# Designing a minibinder for a DUF177 domain-containing protein

The target is a DUF177 domain-containing protein from the FCB group.

Target sequence: MFNPQTLERTGESPRRWLKNSEETPMRLIEETLSIPINSIPRGTTRESFTIQMNKVPWDIPDAELSSEEGILDLDIVRTEYEIIVKGFLEAEFTVPCARCLAPVVFTVTEEIERMYSWNPDMLSDPEVEPVSHNDGTVCILDPVREAIIFSLPAMPLCKPDCRGLCPVCGINRNFEECKHGFEA

Starting binder sequence: SRYRELLEKIENFAENLRYAAEQGDPDLAEEARQEFKEQIKEVKNPKDKEKMRDVFLEQSLAIRAYWALNR

Every structure and change in binding described here is predicted by computation, not measured.

## Beside the target's glutamates

What does Lys37Phe do in binder helix 2, where the lysine forms a salt bridge with the target's Glu110 and rests on Phe150?

Prediction: The design ranks far worse and has no reliable pose, so Lys37 stays. Losing the charge that pairs with Glu110 probably matters.

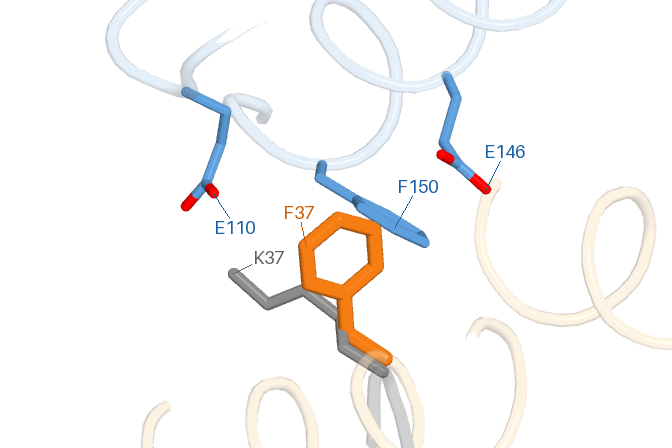
Lys37Phe overlaid on the parent's pose near target Glu110, Glu146 and Phe150, with the old side chain gray, the new one orange and target residues blue. In every panel, a dashed line is a polar contact in that particular model; the discussion ignores those that don't recur across predictions.

What about Lys49Arg in helix 3, where the lysine only grazes the target's Pro126?

Prediction: This is expected to enhance affinity greatly, and the design becomes the parent sequence. Arg49 forms a salt bridge with the target's Glu146, despite lying near positive Arg114. Arginine's longer reach and broad charged tip likely make the pairing possible.

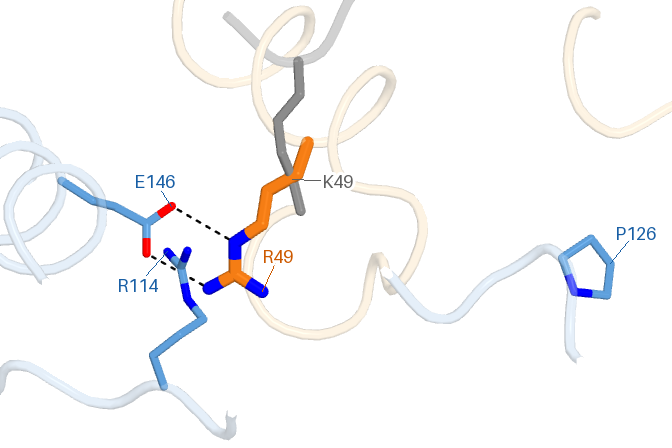
Lys49Arg with target Arg114, Pro126 and Glu146.

## The binder's C-terminus and central face

How do Glu50Lys, Ala68Leu and Arg71Gln fare together? In helix 3, Glu50 has no lasting contact and Ala68 brushes the target's Ala98, while terminal Arg71 sits near the target's like-charged Arg99.

Prediction: The design ranks better, and all three substitutions carry forward. Leu68 packs against the target's Arg99 and Leu101, Gln71 hydrogen-bonds to the Arg99 backbone, and Lys50 has no steady partner here. Added packing and reduced repulsion may both contribute.

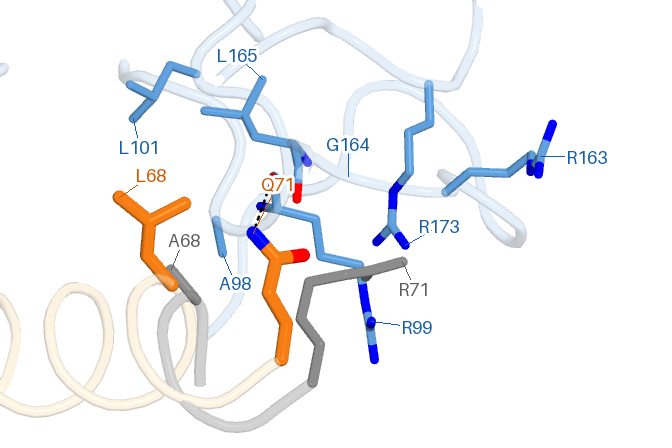
Arg71Gln and Ala68Leu with target Ala98, Arg99 and Leu101.

What follows from Ala29Lys, Glu30Asp and Asn45Leu? In helix 2, Ala29 grazes the target's Ala154 and Glu30 packs against it; loop residue Asn45 lightly touches the target's Pro126 and Glu127.

Prediction: By the model, this design is far less likely to bind, and it is dropped. With no dependable pose, the contacts cannot explain why.

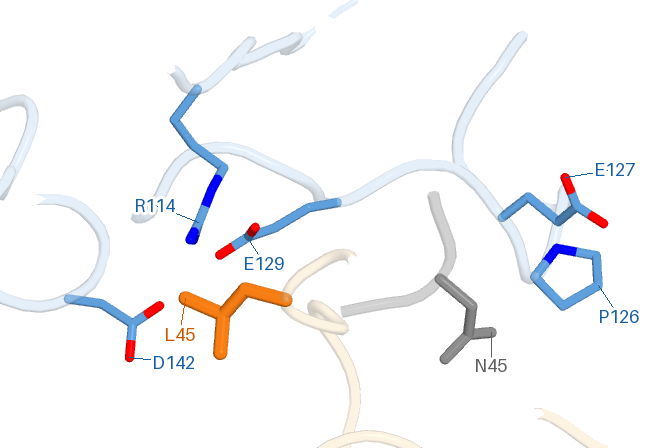
Asn45Leu overlaid on the parent's pose near target Pro126 and Glu127.

How does the binder respond to Lys37Gln, Arg53Lys and Phe56Trp? Lys37 pairs with the target's Glu110. In helix 3, Arg53 bridges to the target's Asp142 and Glu146, and Phe56 lies against Ile149 and Phe150.

Prediction: Binding is predicted to weaken sharply, so the parent sequence stands. Trp56 keeps its packing partners, but Gln37 loses the target's Glu110, and Lys53 holds Glu146 without Asp142. The missing salt bridges are a plausible cause.

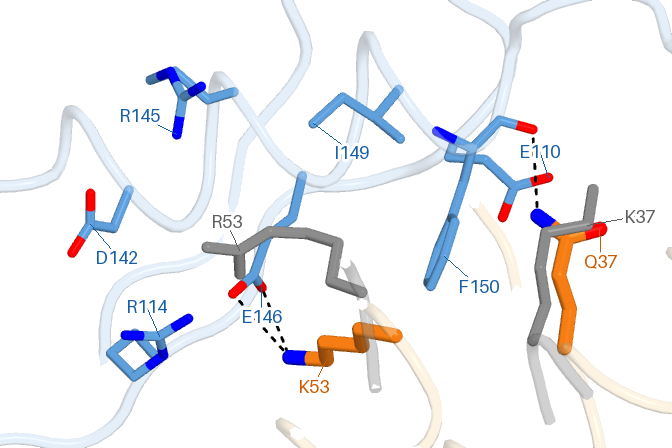
Arg53Lys and Lys37Gln with target Glu110, Asp142, Glu146 and Phe150.

What happens with Ala29Arg, Lys44Phe and Leu57Met? Ala29 skims the target's Ala154, loop residue Lys44 leans on its Glu127, and Leu57 in helix 3 packs against its Pro61 and Ile149.

Prediction: The design ranks far worse, lacks a trustworthy pose and is set aside. A long, positive side chain at binder position 29 again accompanies a large loss, though it is never tested alone.

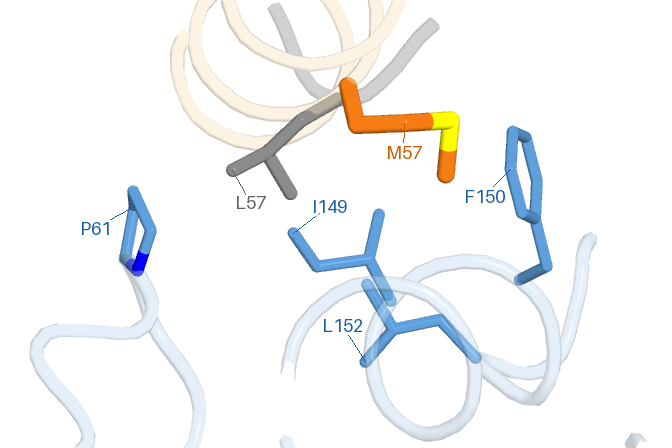
Leu57Met with target Pro61, Ile149, Phe150 and Leu152.

What is the effect of Lys37Tyr, Arg53Ala and Arg64Gln? Lys37 pairs with the target's Glu110, Arg53 pairs with its Asp142 and Glu146, and Arg64 in helix 3 rests on its Ala154 and Pro156.

Prediction: These substitutions are expected to reduce affinity and are not kept. Tyr37 hydrogen-bonds to the target's Glu110 and Gln64 to the Pro153 backbone, while Ala53 retains only packing. Neutral hydrogen bonds apparently do not make up for the lost salt bridges.

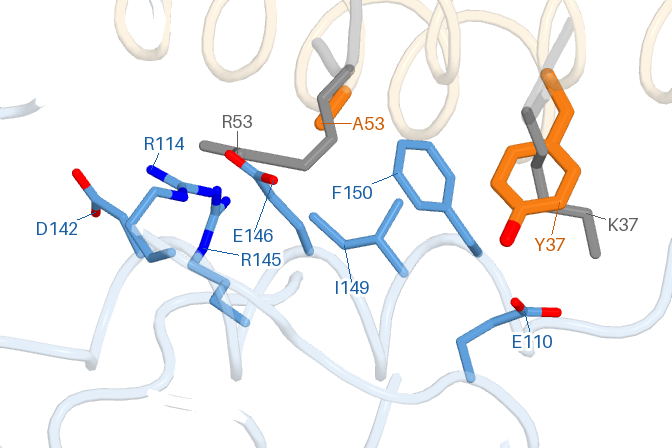
Arg53Ala and Lys37Tyr with target Glu110, Asp142, Glu146 and Phe150.

## Along helix 3 and around the edges

What comes of Pro46Arg, Asp54Glu, Ser60Leu and Leu61Ile, all in helix 3? Pro46 touches the target's Glu129, Asp54 and Ser60 have no steady partners, and Leu61 meets the target's Pro61 and Asp62.

Prediction: The combination is predicted to strengthen binding and becomes the parent sequence. Arg46 lies along the target's Glu127 to Glu129 and hydrogen-bonds to the backbones of Pro126 and Val128; unlike proline, it has a backbone NH to donate. Glu54 reaches the target's Arg145, Leu60 packs on Ala154, and Ile61 keeps the leucine's partners. The gain may be shared among them.

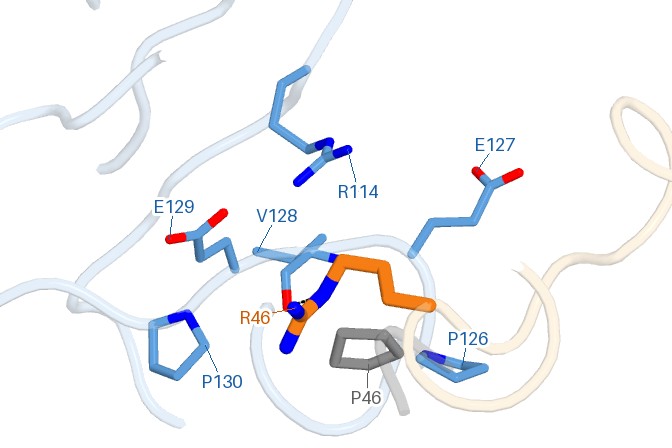
Pro46Arg with the target loop from Pro126 to Pro130 and Arg114.

Does Lys51Leu matter, at a helix 3 position with no lasting target contact?

Prediction: The design ranks about the same and is not adopted. Leu51 also finds no partner, which probably explains the tie.

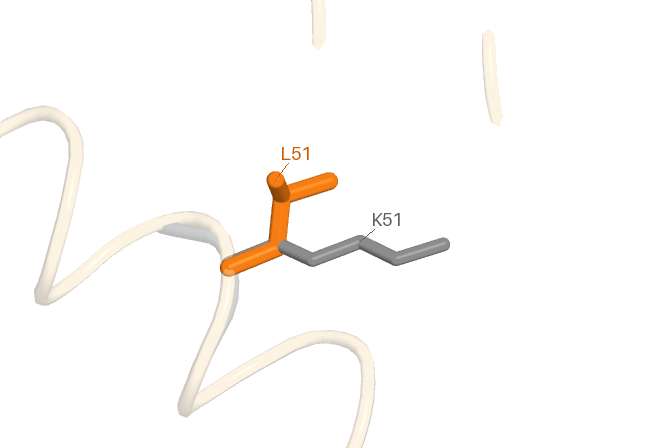
Lys51Leu, with no target residue near enough to draw.

How do Ile40Leu, Leu60Lys and Leu68Phe perform? Ile40 in helix 2 packs on the target's Phe150, Leu60 on its Ala154, and Leu68 on its Arg99 and Leu101.

Prediction: The model makes binding much less likely, and the parent sequence remains. Leu40 still meets the target's Phe150, Lys60 shifts to Leu152, and Phe68 trades Arg99 for Leu165. Binder Arg33 also loses its hydrogen bond to the target's Leu152 backbone. Placing a charge among nonpolar residues at position 60 may be costly, but this design does not isolate it.

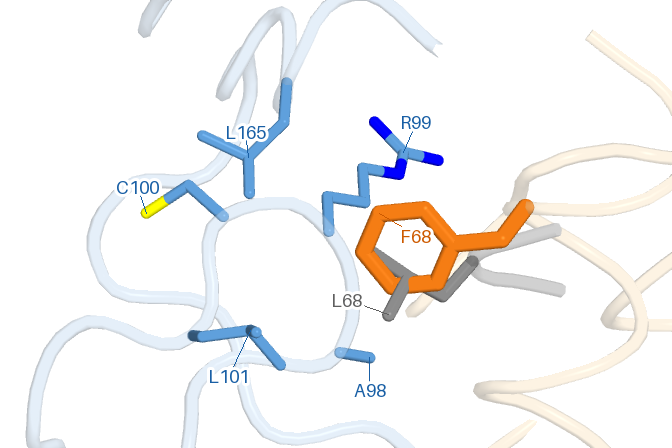
Leu68Phe with target Arg99, Leu101 and Leu165.

What does Glu5Lys change in helix 1, where the glutamate has no steady contact with the target?

Prediction: Expected affinity is essentially unchanged, and Glu5 stays. Lys5 makes no contact either, so the charge reversal is probably too remote to count.

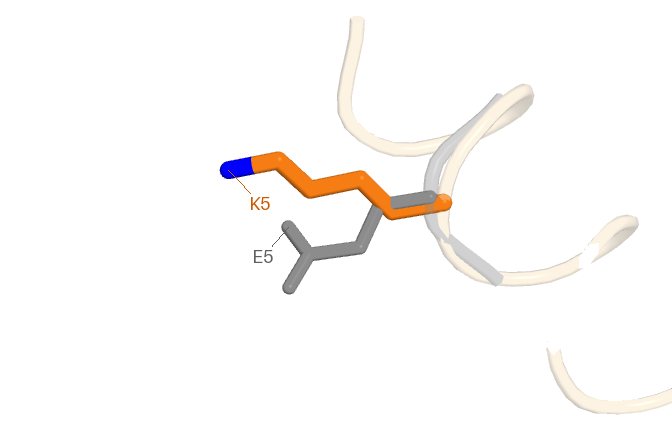
Glu5Lys, with no target residue within drawing range.

And Ile63Leu in helix 3, where the isoleucine has no regular target partner?

Prediction: The design ranks level with the parent sequence, which is retained. Leu63 packs against the target's Met155 while binder Ala29 loses that contact, so the two effects may cancel.

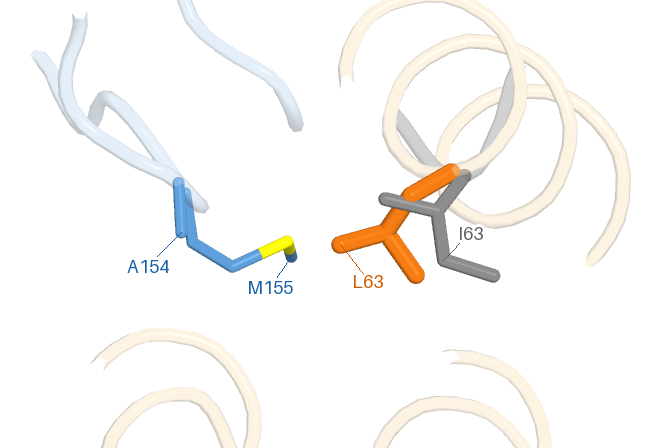
Ile63Leu with target Ala154 and Met155.

What about Lys50Asn, given that Lys50 now forms a salt bridge with the target's Asp142?

Prediction: Modelled binding hardly changes, and Lys50 stays. Asn50 only brushes Asp142, suggesting this bridge is dispensable, perhaps because binder Arg53 pairs with the same aspartate.

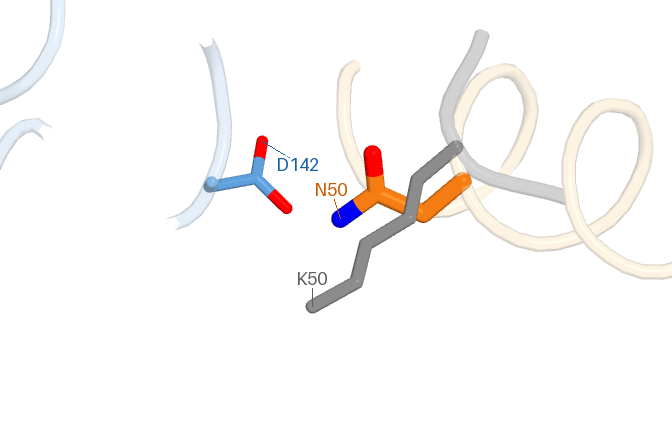
Lys50Asn with target Asp142.

## The binder's arginines and the rim

How does the design fare with Glu30Asp, Arg49Glu and Arg64Met? Glu30 grazes the target's Ala154, and Arg49 pairs with its Glu146. Arg64 now bridges to the target's Asp62, hydrogen-bonds to the Pro153 backbone and packs on Pro156.

Prediction: It ranks far worse, yields no credible pose and is discarded. Glu49 would face the target's Glu146 with a like charge, and Met64 cannot form a salt bridge; either could contribute.

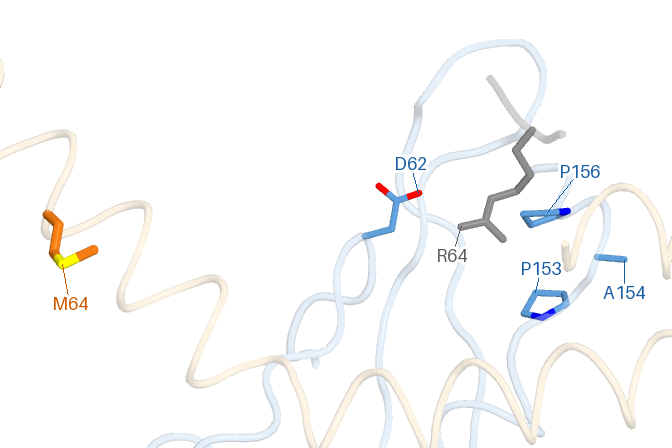
Arg64Met overlaid on the parent's pose near target Asp62, Pro153 and Pro156.

What results from Arg33Phe, Arg46Leu and Leu68Asp? Arg33 in helix 2 hydrogen-bonds to the target's Phe150 and Leu152 backbones, Arg46 grips its Pro126 to Glu129 loop, and Leu68 packs on its Arg99 and Leu101.

Prediction: Lower affinity is expected, so none is kept. Phe33 merely packs on the target's Ala154, Leu46 keeps the Pro126 bond but loses the one to Val128, and Asp68 only skims Ala98. Lost hydrogen bonds and nonpolar packing probably add up.

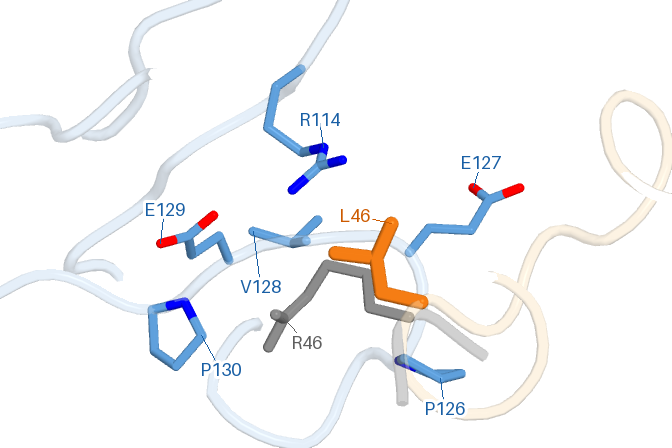
Arg46Leu with target Arg114 and the Pro126 to Pro130 loop.

What do Arg33Val, Arg46Pro, Lys50Asn and Leu68Met do? Both arginines bond to the target's backbone, Lys50 pairs with its Asp142, and Leu68 rests on its Arg99 and Leu101.

Prediction: The design is less likely to bind, by the model, and is not adopted. Val33 and Pro46 make no hydrogen bonds to the target, Asn50 has no steady contact, and Met68 keeps the leucine's partners. Since Lys50Asn alone is neutral, the lost arginines are the likelier cause.

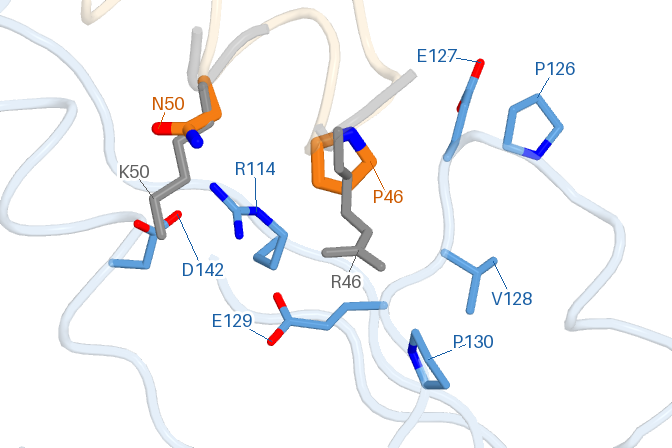
Arg46Pro and Lys50Asn with the target's Pro126 to Pro130 loop and Asp142.

What is the effect of Arg49Trp, Phe56Trp, Ile61Gln and Leu68Met? On the target, Arg49 pairs with Glu146, Phe56 packs on Ile149 and Phe150, Ile61 on Pro61 and Asp62, and Leu68 on Arg99 and Leu101.

Prediction: They are predicted to weaken binding greatly, leaving the parent sequence in place. Trp49 touches the target's Glu146 without a salt bridge, Trp56 swaps packing for a hydrogen bond to the Ile149 backbone, Gln61 barely reaches Asp62, and Met68 adds Leu165. Losses of both charge pairing and central packing seem responsible.

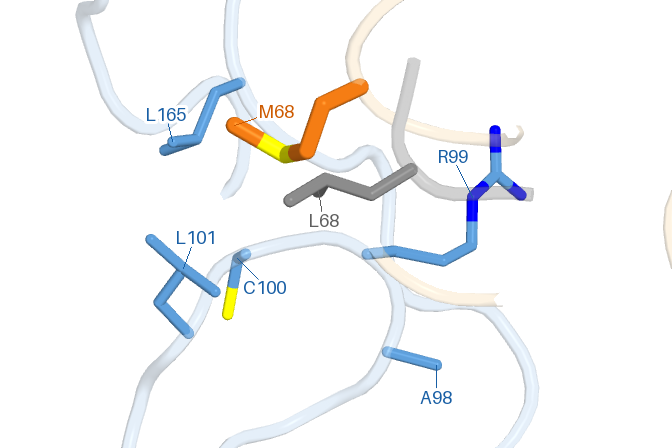
Leu68Met with target Arg99, Leu101 and Leu165.

## What this target wants from a binder

The best design carries Pro46Arg, Lys49Arg, Glu50Lys, Asp54Glu, Ser60Leu, Leu61Ile, Ala68Leu and Arg71Gln. It ranks far better than the start, with a confidently predicted interface.

Best binder sequence: SRYRELLEKIENFAENLRYAAEQGDPDLAEEARQEFKEQIKEVKNRKDRKKMREVFLEQLIAIRAYWLLNQ

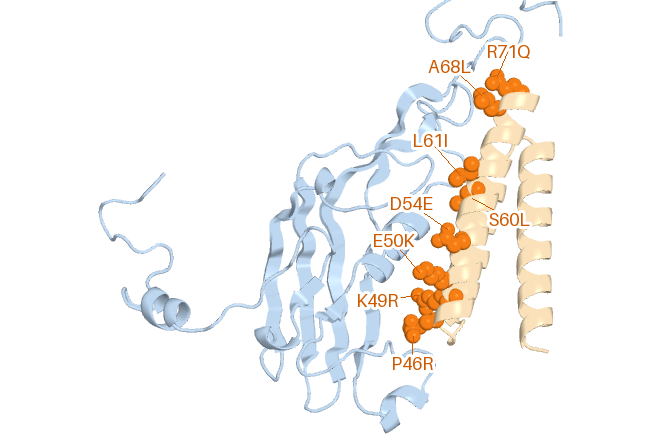
The whole final complex, with the target pale blue, the binder pale orange and side chains that differ from the start as orange spheres.

The predictions favor positive binder side chains facing the target's acids: Lys37 at Glu110, Arg49 at Glu146, Arg53 at Asp142 and Glu146, and Arg64 at Asp62. They also favor Arg33 and Arg46 for hydrogen bonds to the target's backbone. Only the preferences at positions 37 and 49 rest on single substitutions; the others are inferred from combinations.

For packing, they favor nonpolar binder residues: Ile40, Phe56 and Leu57 around the target's Ile149 and Phe150, Leu60 at Ala154, Ile61 at Pro61, and Leu68 at Leu101. Neutral Gln71 appears to suit the target's Arg99, and Glu54 complements its Arg145.

The substitutions tried at binder positions 5, 50, 51 and 63 make little difference alone. The predictions argue against removing the charge at 37, 49 or 53 and, more tentatively, against long positive residues at 29, tryptophan at 56, or charges at 60 and 68.